Scientist: The target is a Holliday junction resolvase from Bacillota, or possibly one domain of it: MVEFTIHGELPNLNEIIAVSKKHWSSYSRMKKTYTHLVKLHARNLPKIEQADFEITWYCKDRRQDKDNVIAGQKFIFDGLVDAGVLINDGWSQIGDIKHTFEVDKKNPRVEVRIEEVS

The starting design is a 78-residue minibinder: MEEFFESILKSLTDEELEILSREVPPLSFESNDPNAISIFEVLDEFAEDEGLDPEGKEKLRSTFIELVRKEKARRERQ

The predicted pose of the binder on its target:
Amino acid sequence: MVEFTIHGELPNLNEIIAVSKKHWSSYSRMKKTYTHLVKLHARNLPKIEQADFEITWYCKDRRQDKDNVIAGQKFIFDGLVDAGVLINDGWSQIGDIKHTFEVDKKNPRVEVRIEEVS
Amino acid sequence: MEEFFESILKSLTDEELEILSREVPPLSFESNDPNAISIFEVLDEFAEDEGLDPEGKEKLRSTFIELVRKEKARRERQ
């Protein structure tokens, strides 16, 4: 079992859509930026062939719908692939994904728990 | 923006943060350290995306230096 914490918040679905509507390069830059953020947070993790994931979202408040919030998982898996923790983000590597939600206004963060499948 | 860079700095080990703090004063966004290169690439992308002029880039750099010092101080209080 392996875990890491991303400090702060990841882009939600509304933010991704808004950026995608601006300039043709705006989403590409957002993706690169947040993929790098996750890669840095995950840089010391071992290589994992297949795993189940538990992602706990510590939100600033309850104003964002949960389905909006979990769109940010895209950057988590992109970052894990870019860091070499996962070889790919396909069905063979990613098992079940469980999302849990909490409120922590003073310390928003995303806690990622990875349970390797033997 | 400030929250984003704080996230990056909080992810660093004490050793990595110390290395980064030495390189930031030399005023180059380049480094041989792969982790430092990734951080400086993110700073460069942010500056390009925001369309910052030279004054704006210097302000971003000054802000990042302050954030590094803030994180070092936070760790020393623990």

Where does it sit?

Colleague: The structures and binding outcomes here all come from computer prediction, and none is measured. The site is mainly a helical stretch of the target from R29 to H41, plus H7 on a strand and R43 in a loop. On the binder's first helix, F4 lies against the target's T33, Y34 and L37, I8 against L40, and K10 against H7. Binder S7 hydrogen-bonds to H41 and the backbone of H7, while S11 meets H41 and R43. On the third helix, V42 touches the target's H36. Salt bridges join binder E3, E16, E45 and D49 to target K60, R43, K32 and R29, respectively.

Scientist: With that as the baseline, what does the first trial, S7E, do?

Colleague: It is predicted to diminish binding. The small serine hydrogen-bonds to both H7 and H41 of the target, and with glutamate the binder cannot be placed reliably. A longer, charged side chain probably fits that space poorly.

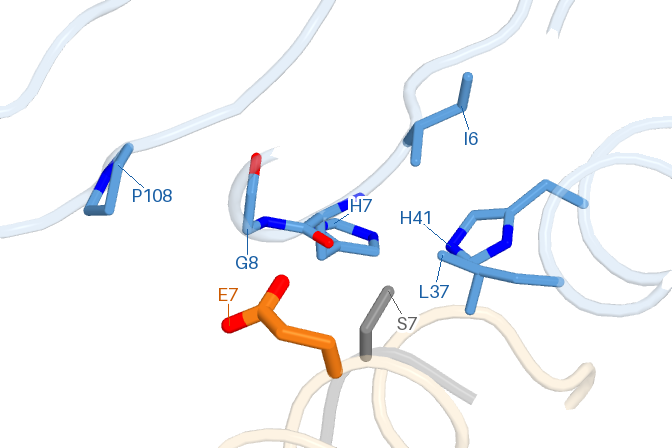
Binder edit S7E overlaid on the baseline pose near target H7, L37 and H41, with the old side chain gray, the new one orange and target residues blue. Only one of the repeated predictions is pictured each time, with dashes for its possible hydrogen bonds; the description keeps to bonds found in a majority of the models.

Scientist: What about F4I together with E16Y, on the second helix?

Colleague: The pair is predicted to diminish binding. It replaces both the ring lying on the target's T33, Y34 and L37 and the acid paired with R43. The model finds no dependable arrangement, and either edit could be responsible.

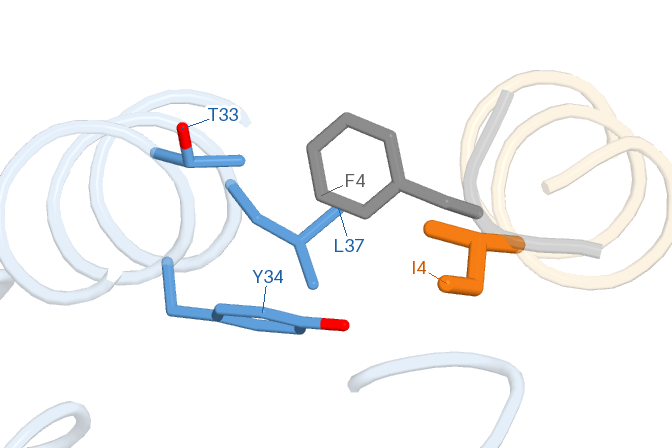
F4I overlaid on the baseline pose beside target T33, Y34 and L37.

Scientist: And E16W with D49E?

Colleague: Diminished binding is the prediction. Tryptophan cannot form a salt bridge with the target's R43, while glutamate keeps the charge that pairs with R29 but moves it farther out. The variant's position is uncertain, and the two effects cannot be separated.

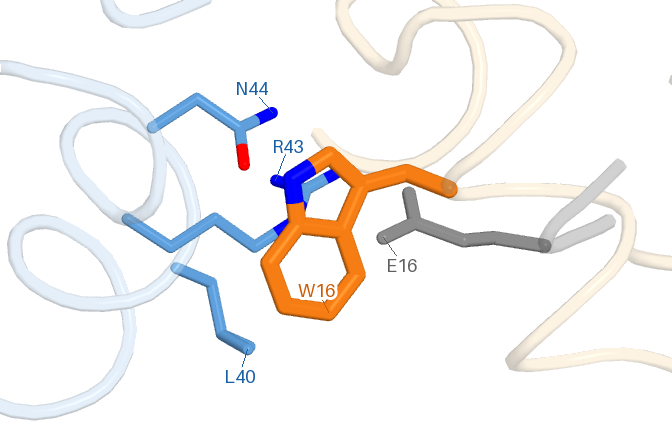
E16W overlaid on the baseline pose near target L40, R43 and N44.

Scientist: How does F4N fare alone?

Colleague: It is predicted to diminish binding, leaving no trustworthy pose. Asparagine is small and polar, so it presumably cannot cover the target's Y34 and L37 as the phenyl ring does.

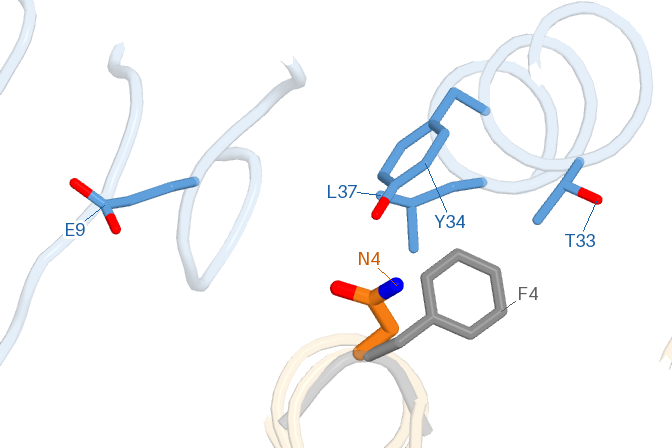
F4N overlaid on the baseline pose beside target T33, Y34 and L37.

Scientist: What happens with F46A, on the third helix?

Colleague: The model expects it to diminish binding and cannot settle on a placement. F46 has no consistent target contact in this baseline, so the contacts don't explain the result. The ring may help hold the binder's helices together.

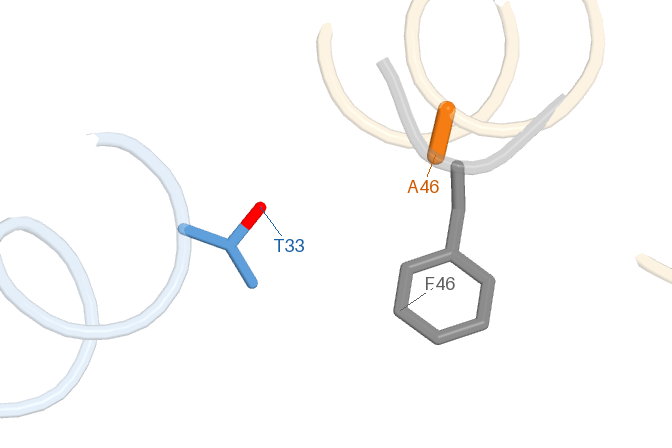
F46A overlaid on the baseline pose near target T33.

Scientist: And S38R, on the same helix?

Colleague: That is predicted to boost binding greatly. Serine only grazes the target's L40, whereas arginine rests against R43. Despite their like charges, arginines can stack or touch along their carbon chains. The third helix also seems to shift: binder I39 gains contact with L40 and R43, and V42 with K39, while E45 and D49 no longer press against K32 and R29. The benefit may come from that wider rearrangement. S38R joins the baseline.

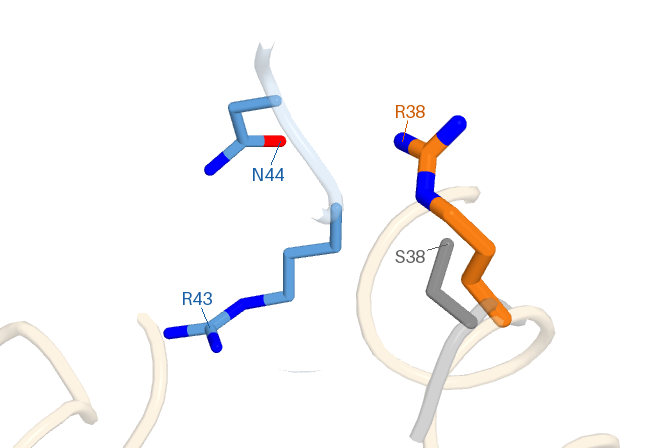
S38R near target R43 and N44, with the old binder overlaid on the new pose.

Scientist: On that new baseline, what does E16F do?

Colleague: It is predicted to diminish binding sharply, and the binder's placement becomes unreliable. Phenylalanine has no charge to offer the target's R43. With this edit made alone, the lost salt bridge is a likely cause, which also fits the trials containing tyrosine and tryptophan here.

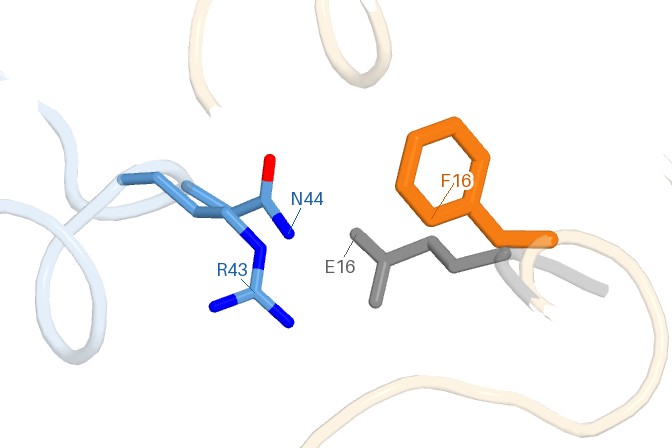
E16F overlaid on the baseline pose beside target R43 and N44.

Scientist: What about reversing a charge with E45R?

Colleague: The reversal is predicted to diminish binding. In this baseline, E45 forms a salt bridge with the target's K39, though it also lies near the like-charged D82. Arginine instead leans on H36 and hydrogen-bonds to it. Binder S7 and K10 gain contacts, but I8 loses L37, I39 loses R43, and S11 loses a hydrogen bond to R43. The gains apparently don't make up for these losses and the missing bridge.

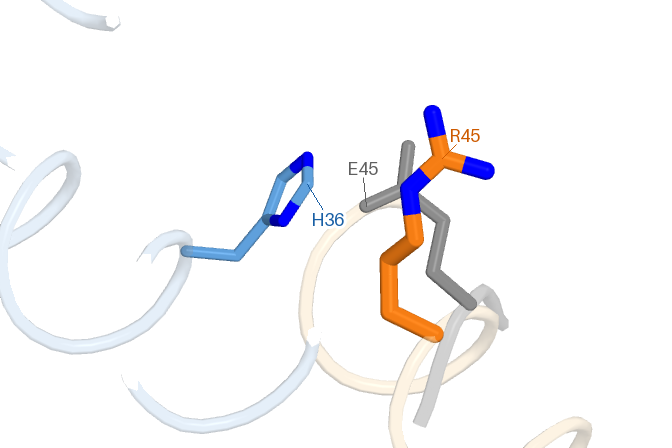
E45R beside target H36, with the old binder overlaid on the new pose.

Scientist: How about S7W and S11H together?

Colleague: They are predicted to diminish binding severely. Between them, these serines hydrogen-bond to the target's H7, H41 and R43. With rings in their place, no credible pose emerges. Crowding is plausible, though neither edit can be singled out.

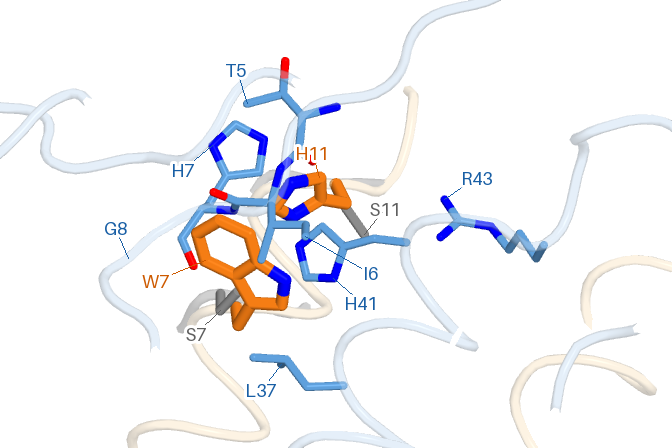
S7W and S11H overlaid on the baseline pose near target H7, L37, H41 and R43.

Scientist: And I8N?

Colleague: In the prediction, it diminishes binding by a wide margin and leaves the pose in doubt. Isoleucine nestles against the target's L37 and L40. Those leucine side chains offer an amide no hydrogen-bond partners, so burying asparagine there is probably costly.

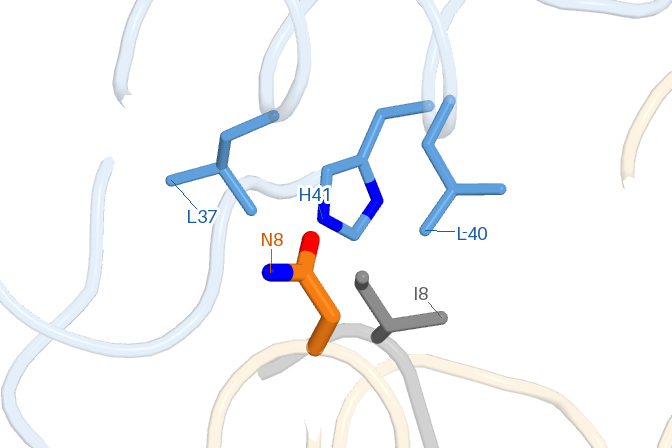
I8N beside target L37, L40 and H41.

Scientist: What comes of E3K with L12F?

Colleague: Together they are predicted to boost binding. By this baseline, binder position 3 has no lasting target contact, and lysine adds none. In the loop after the first helix, L12 only brushes the target's R43, but phenylalanine lies against it, and aromatic rings make good partners for arginine. Binder F4 also gains L40 and I8 gains H41, while S7, I39 and V42 each give up some contact. F12 is the more visible explanation, but the edits are only tested together. Both enter the baseline.

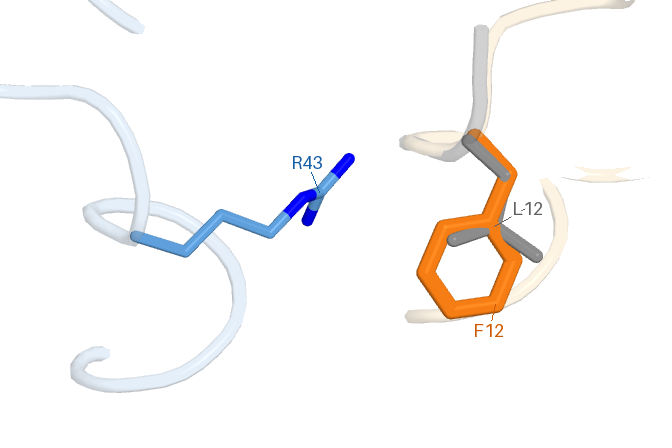
L12F beside target R43.

Scientist: What does S7I do from there?

Colleague: It is predicted to diminish binding markedly. The serine's hydrogen bonds to the target's H7 and H41 disappear, and isoleucine sits against Y34 and L37 instead. Binder F4 moves off L37 and L40 toward T33, and I8 loses H41, although S11 and F12 gain contacts with it. The first helix seems to slip out of register.

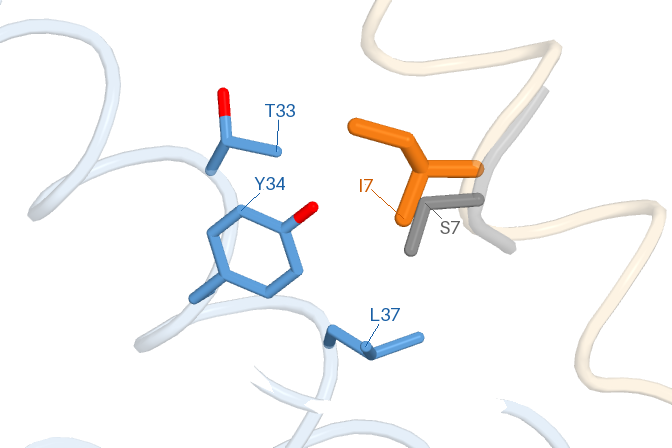
S7I near target T33, Y34 and L37, with the old binder overlaid on the new pose.

Scientist: And R38E?

Colleague: This edit is predicted to diminish binding. R38 now only skims the target's R43 and N44. Glutamate might seem a natural partner for R43, but it hardly reaches it and forms no salt bridge. Such faint contacts don't explain the preference for arginine.

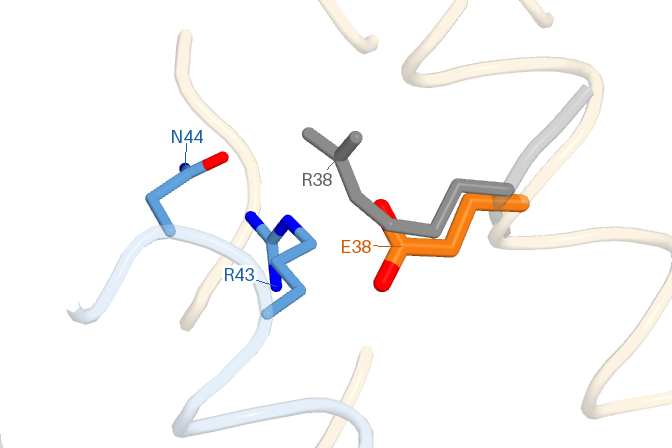
R38E near target R43 and N44.

Scientist: How does S7T compare with the baseline?

Colleague: Threonine is predicted to diminish binding. It touches the target's H7 and keeps the hydrogen bond from its own backbone to H41, but the serine's side-chain bonds to H41 and the H7 backbone are gone. The extra methyl group may stop the hydroxyl from lining up.

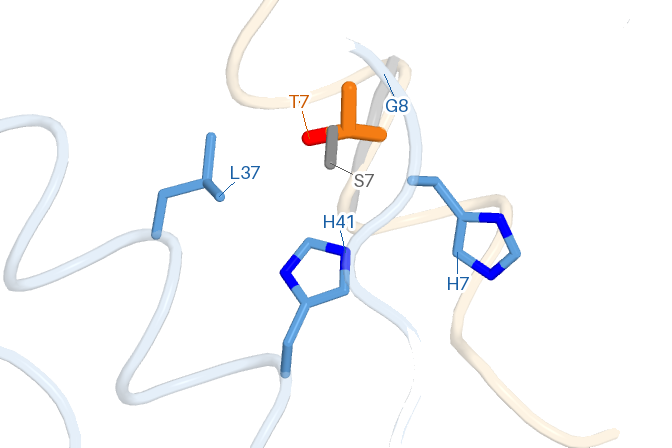
S7T among target H7, G8, L37 and H41.

Scientist: What about R38N?

Colleague: The prediction is that it diminishes binding. Asparagine loses even arginine's light touch on the target's R43 and N44. Binder V42 gains H36 and D49 pairs with K32, but F4 loses L40, I39 loses R43, and E45 loses its bridge to K39. Arginine may help indirectly, through how the third helix sits.

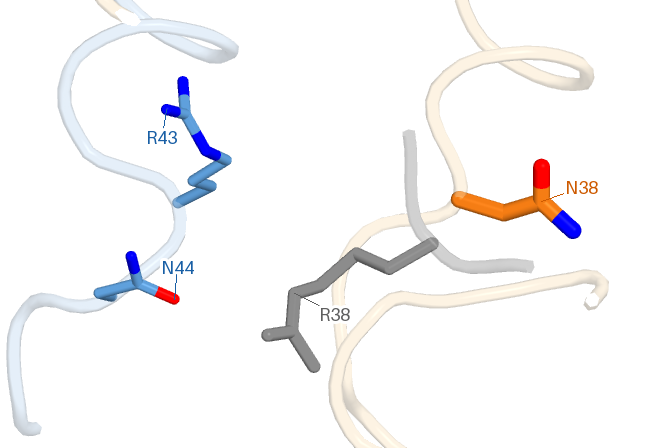
R38N near target R43 and N44.

Scientist: And D49A with E50M, farther along that helix?

Colleague: This combination is predicted to boost binding. In the baseline, D49 touches the target's K32 and hydrogen-bonds to H36, while E50 forms a salt bridge with R29. Alanine stays against K32 and hydrogen-bonds to it through its own backbone, and methionine lies along R29 and K32. The long carbon chains of those basic residues may favor nonpolar neighbors here, though the credit belongs to the pair. Both edits are carried forward.

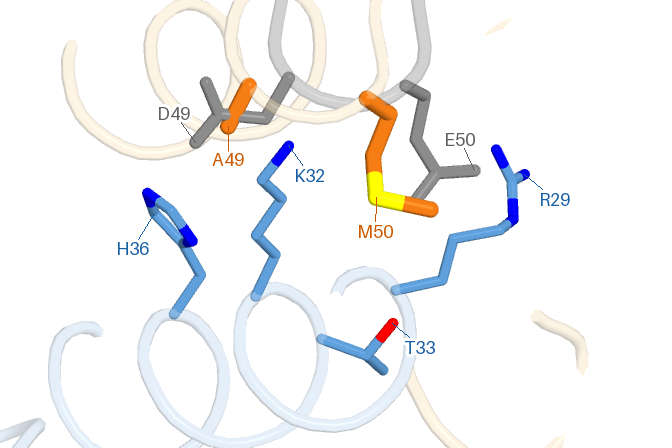
D49A and E50M beside target R29, K32, T33 and H36.

Scientist: What do F4I and S7A do to that baseline?

Colleague: They are predicted to diminish binding heavily. F4 rests on the target's H36, L37 and L40, whereas isoleucine sits at T33 and Y34. Alanine still touches H7 and keeps the backbone bond to H41, but has no hydroxyl for the other hydrogen bonds. Binder I8 also loses H41, A49 its bond to K32, and M50 its contact with R29. Either edit could drive this.

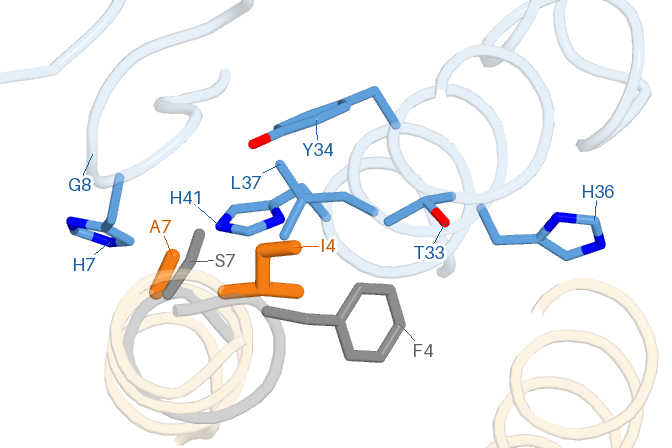
F4I and S7A among target H7, T33, Y34, H36, L37 and H41.

Scientist: And F4I with F46I?

Colleague: Again the edits are predicted to diminish binding steeply. I4 makes only glancing contact with the target's T33, Y34 and L37. F46 now lies on T33 and H36, and isoleucine keeps just H36. Binder I39 and V42 gain contacts, but I8, A49 and M50 suffer the same losses as in the previous trial, and K3 approaches the target's like-charged K60. Branched side chains seem unable to cover what the two rings cover, though their shares are unknown.

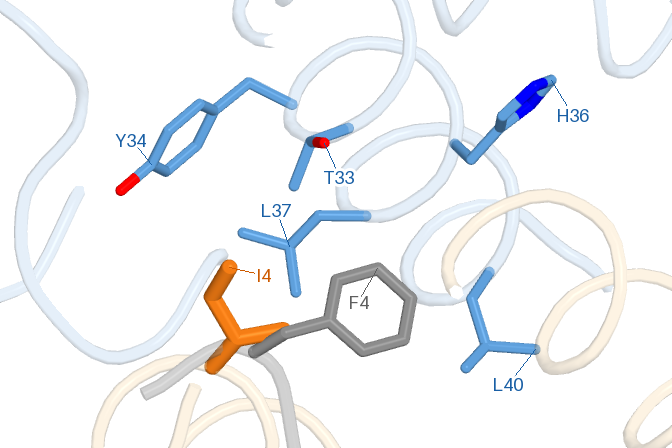
F4I near target T33, Y34, H36, L37 and L40.

Scientist: What about K10L with F46I?

Colleague: The model expects these edits to diminish binding substantially. Leucine touches the target's H7 just as lysine does, while I46 again keeps H36 and loses T33. Binder V42 and E45 gain contacts with H36, but F4 loses H36 and L40, I8 loses H41, and K3 nears K60. Removing the ring may unsettle both helices, but K10L cannot be excluded.

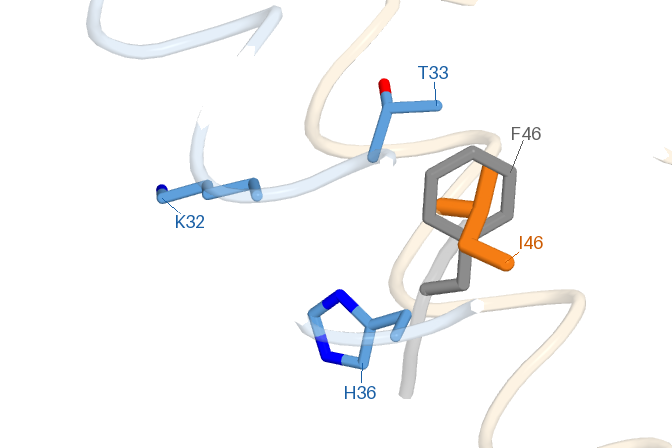
F46I beside target K32, T33 and H36.

Scientist: Which design comes out best overall?

Colleague: The one carrying E3K, L12F, S38R, D49A and E50M. It is predicted to bind far better than the start, and its interface is modelled with confidence.

Its sequence is: MEKFFESILKSFTDEELEILSREVPPLSFESNDPNAIRIFEVLDEFAEAMGLDPEGKEKLRSTFIELVRKEKARRERQ

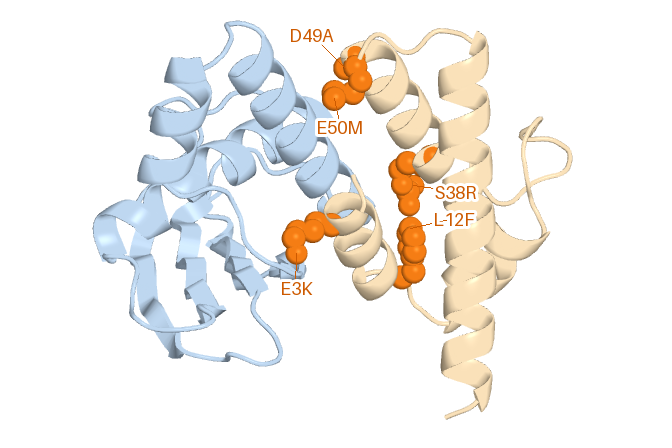
The whole final complex, with the target pale blue, the binder pale orange and the side chains that differ from the start as orange spheres.

Scientist: So what does this target want from a binder?

Colleague: The predictions favor a hydrophobic core over the target's T33, H36, L37 and L40, supplied by phenylalanines at binder positions 4 and 46 and isoleucine at 8, with V42 alongside. Next to it, they favor serine at 7, small and able to hydrogen-bond to H7 and H41, with S11 continuing that network to R43.

Around the target's R43, they favor an acid at binder position 16, nonpolar contact from F12 and I39, and arginine at 38, whose role may be indirect. An acid at 45 suits the target's K39, while alanine at 49 and methionine at 50 together suit R29 and K32. Support for F12, A49 and M50 comes only from paired edits.

The predictions argue against polar side chains at binder positions 4 and 8, anything larger than serine at 7, an aromatic at 16, a positive charge at 45, and shrinking either core phenylalanine. They also caution against choosing by charge alone: on this basic surface, an acid is not always the favored neighbor.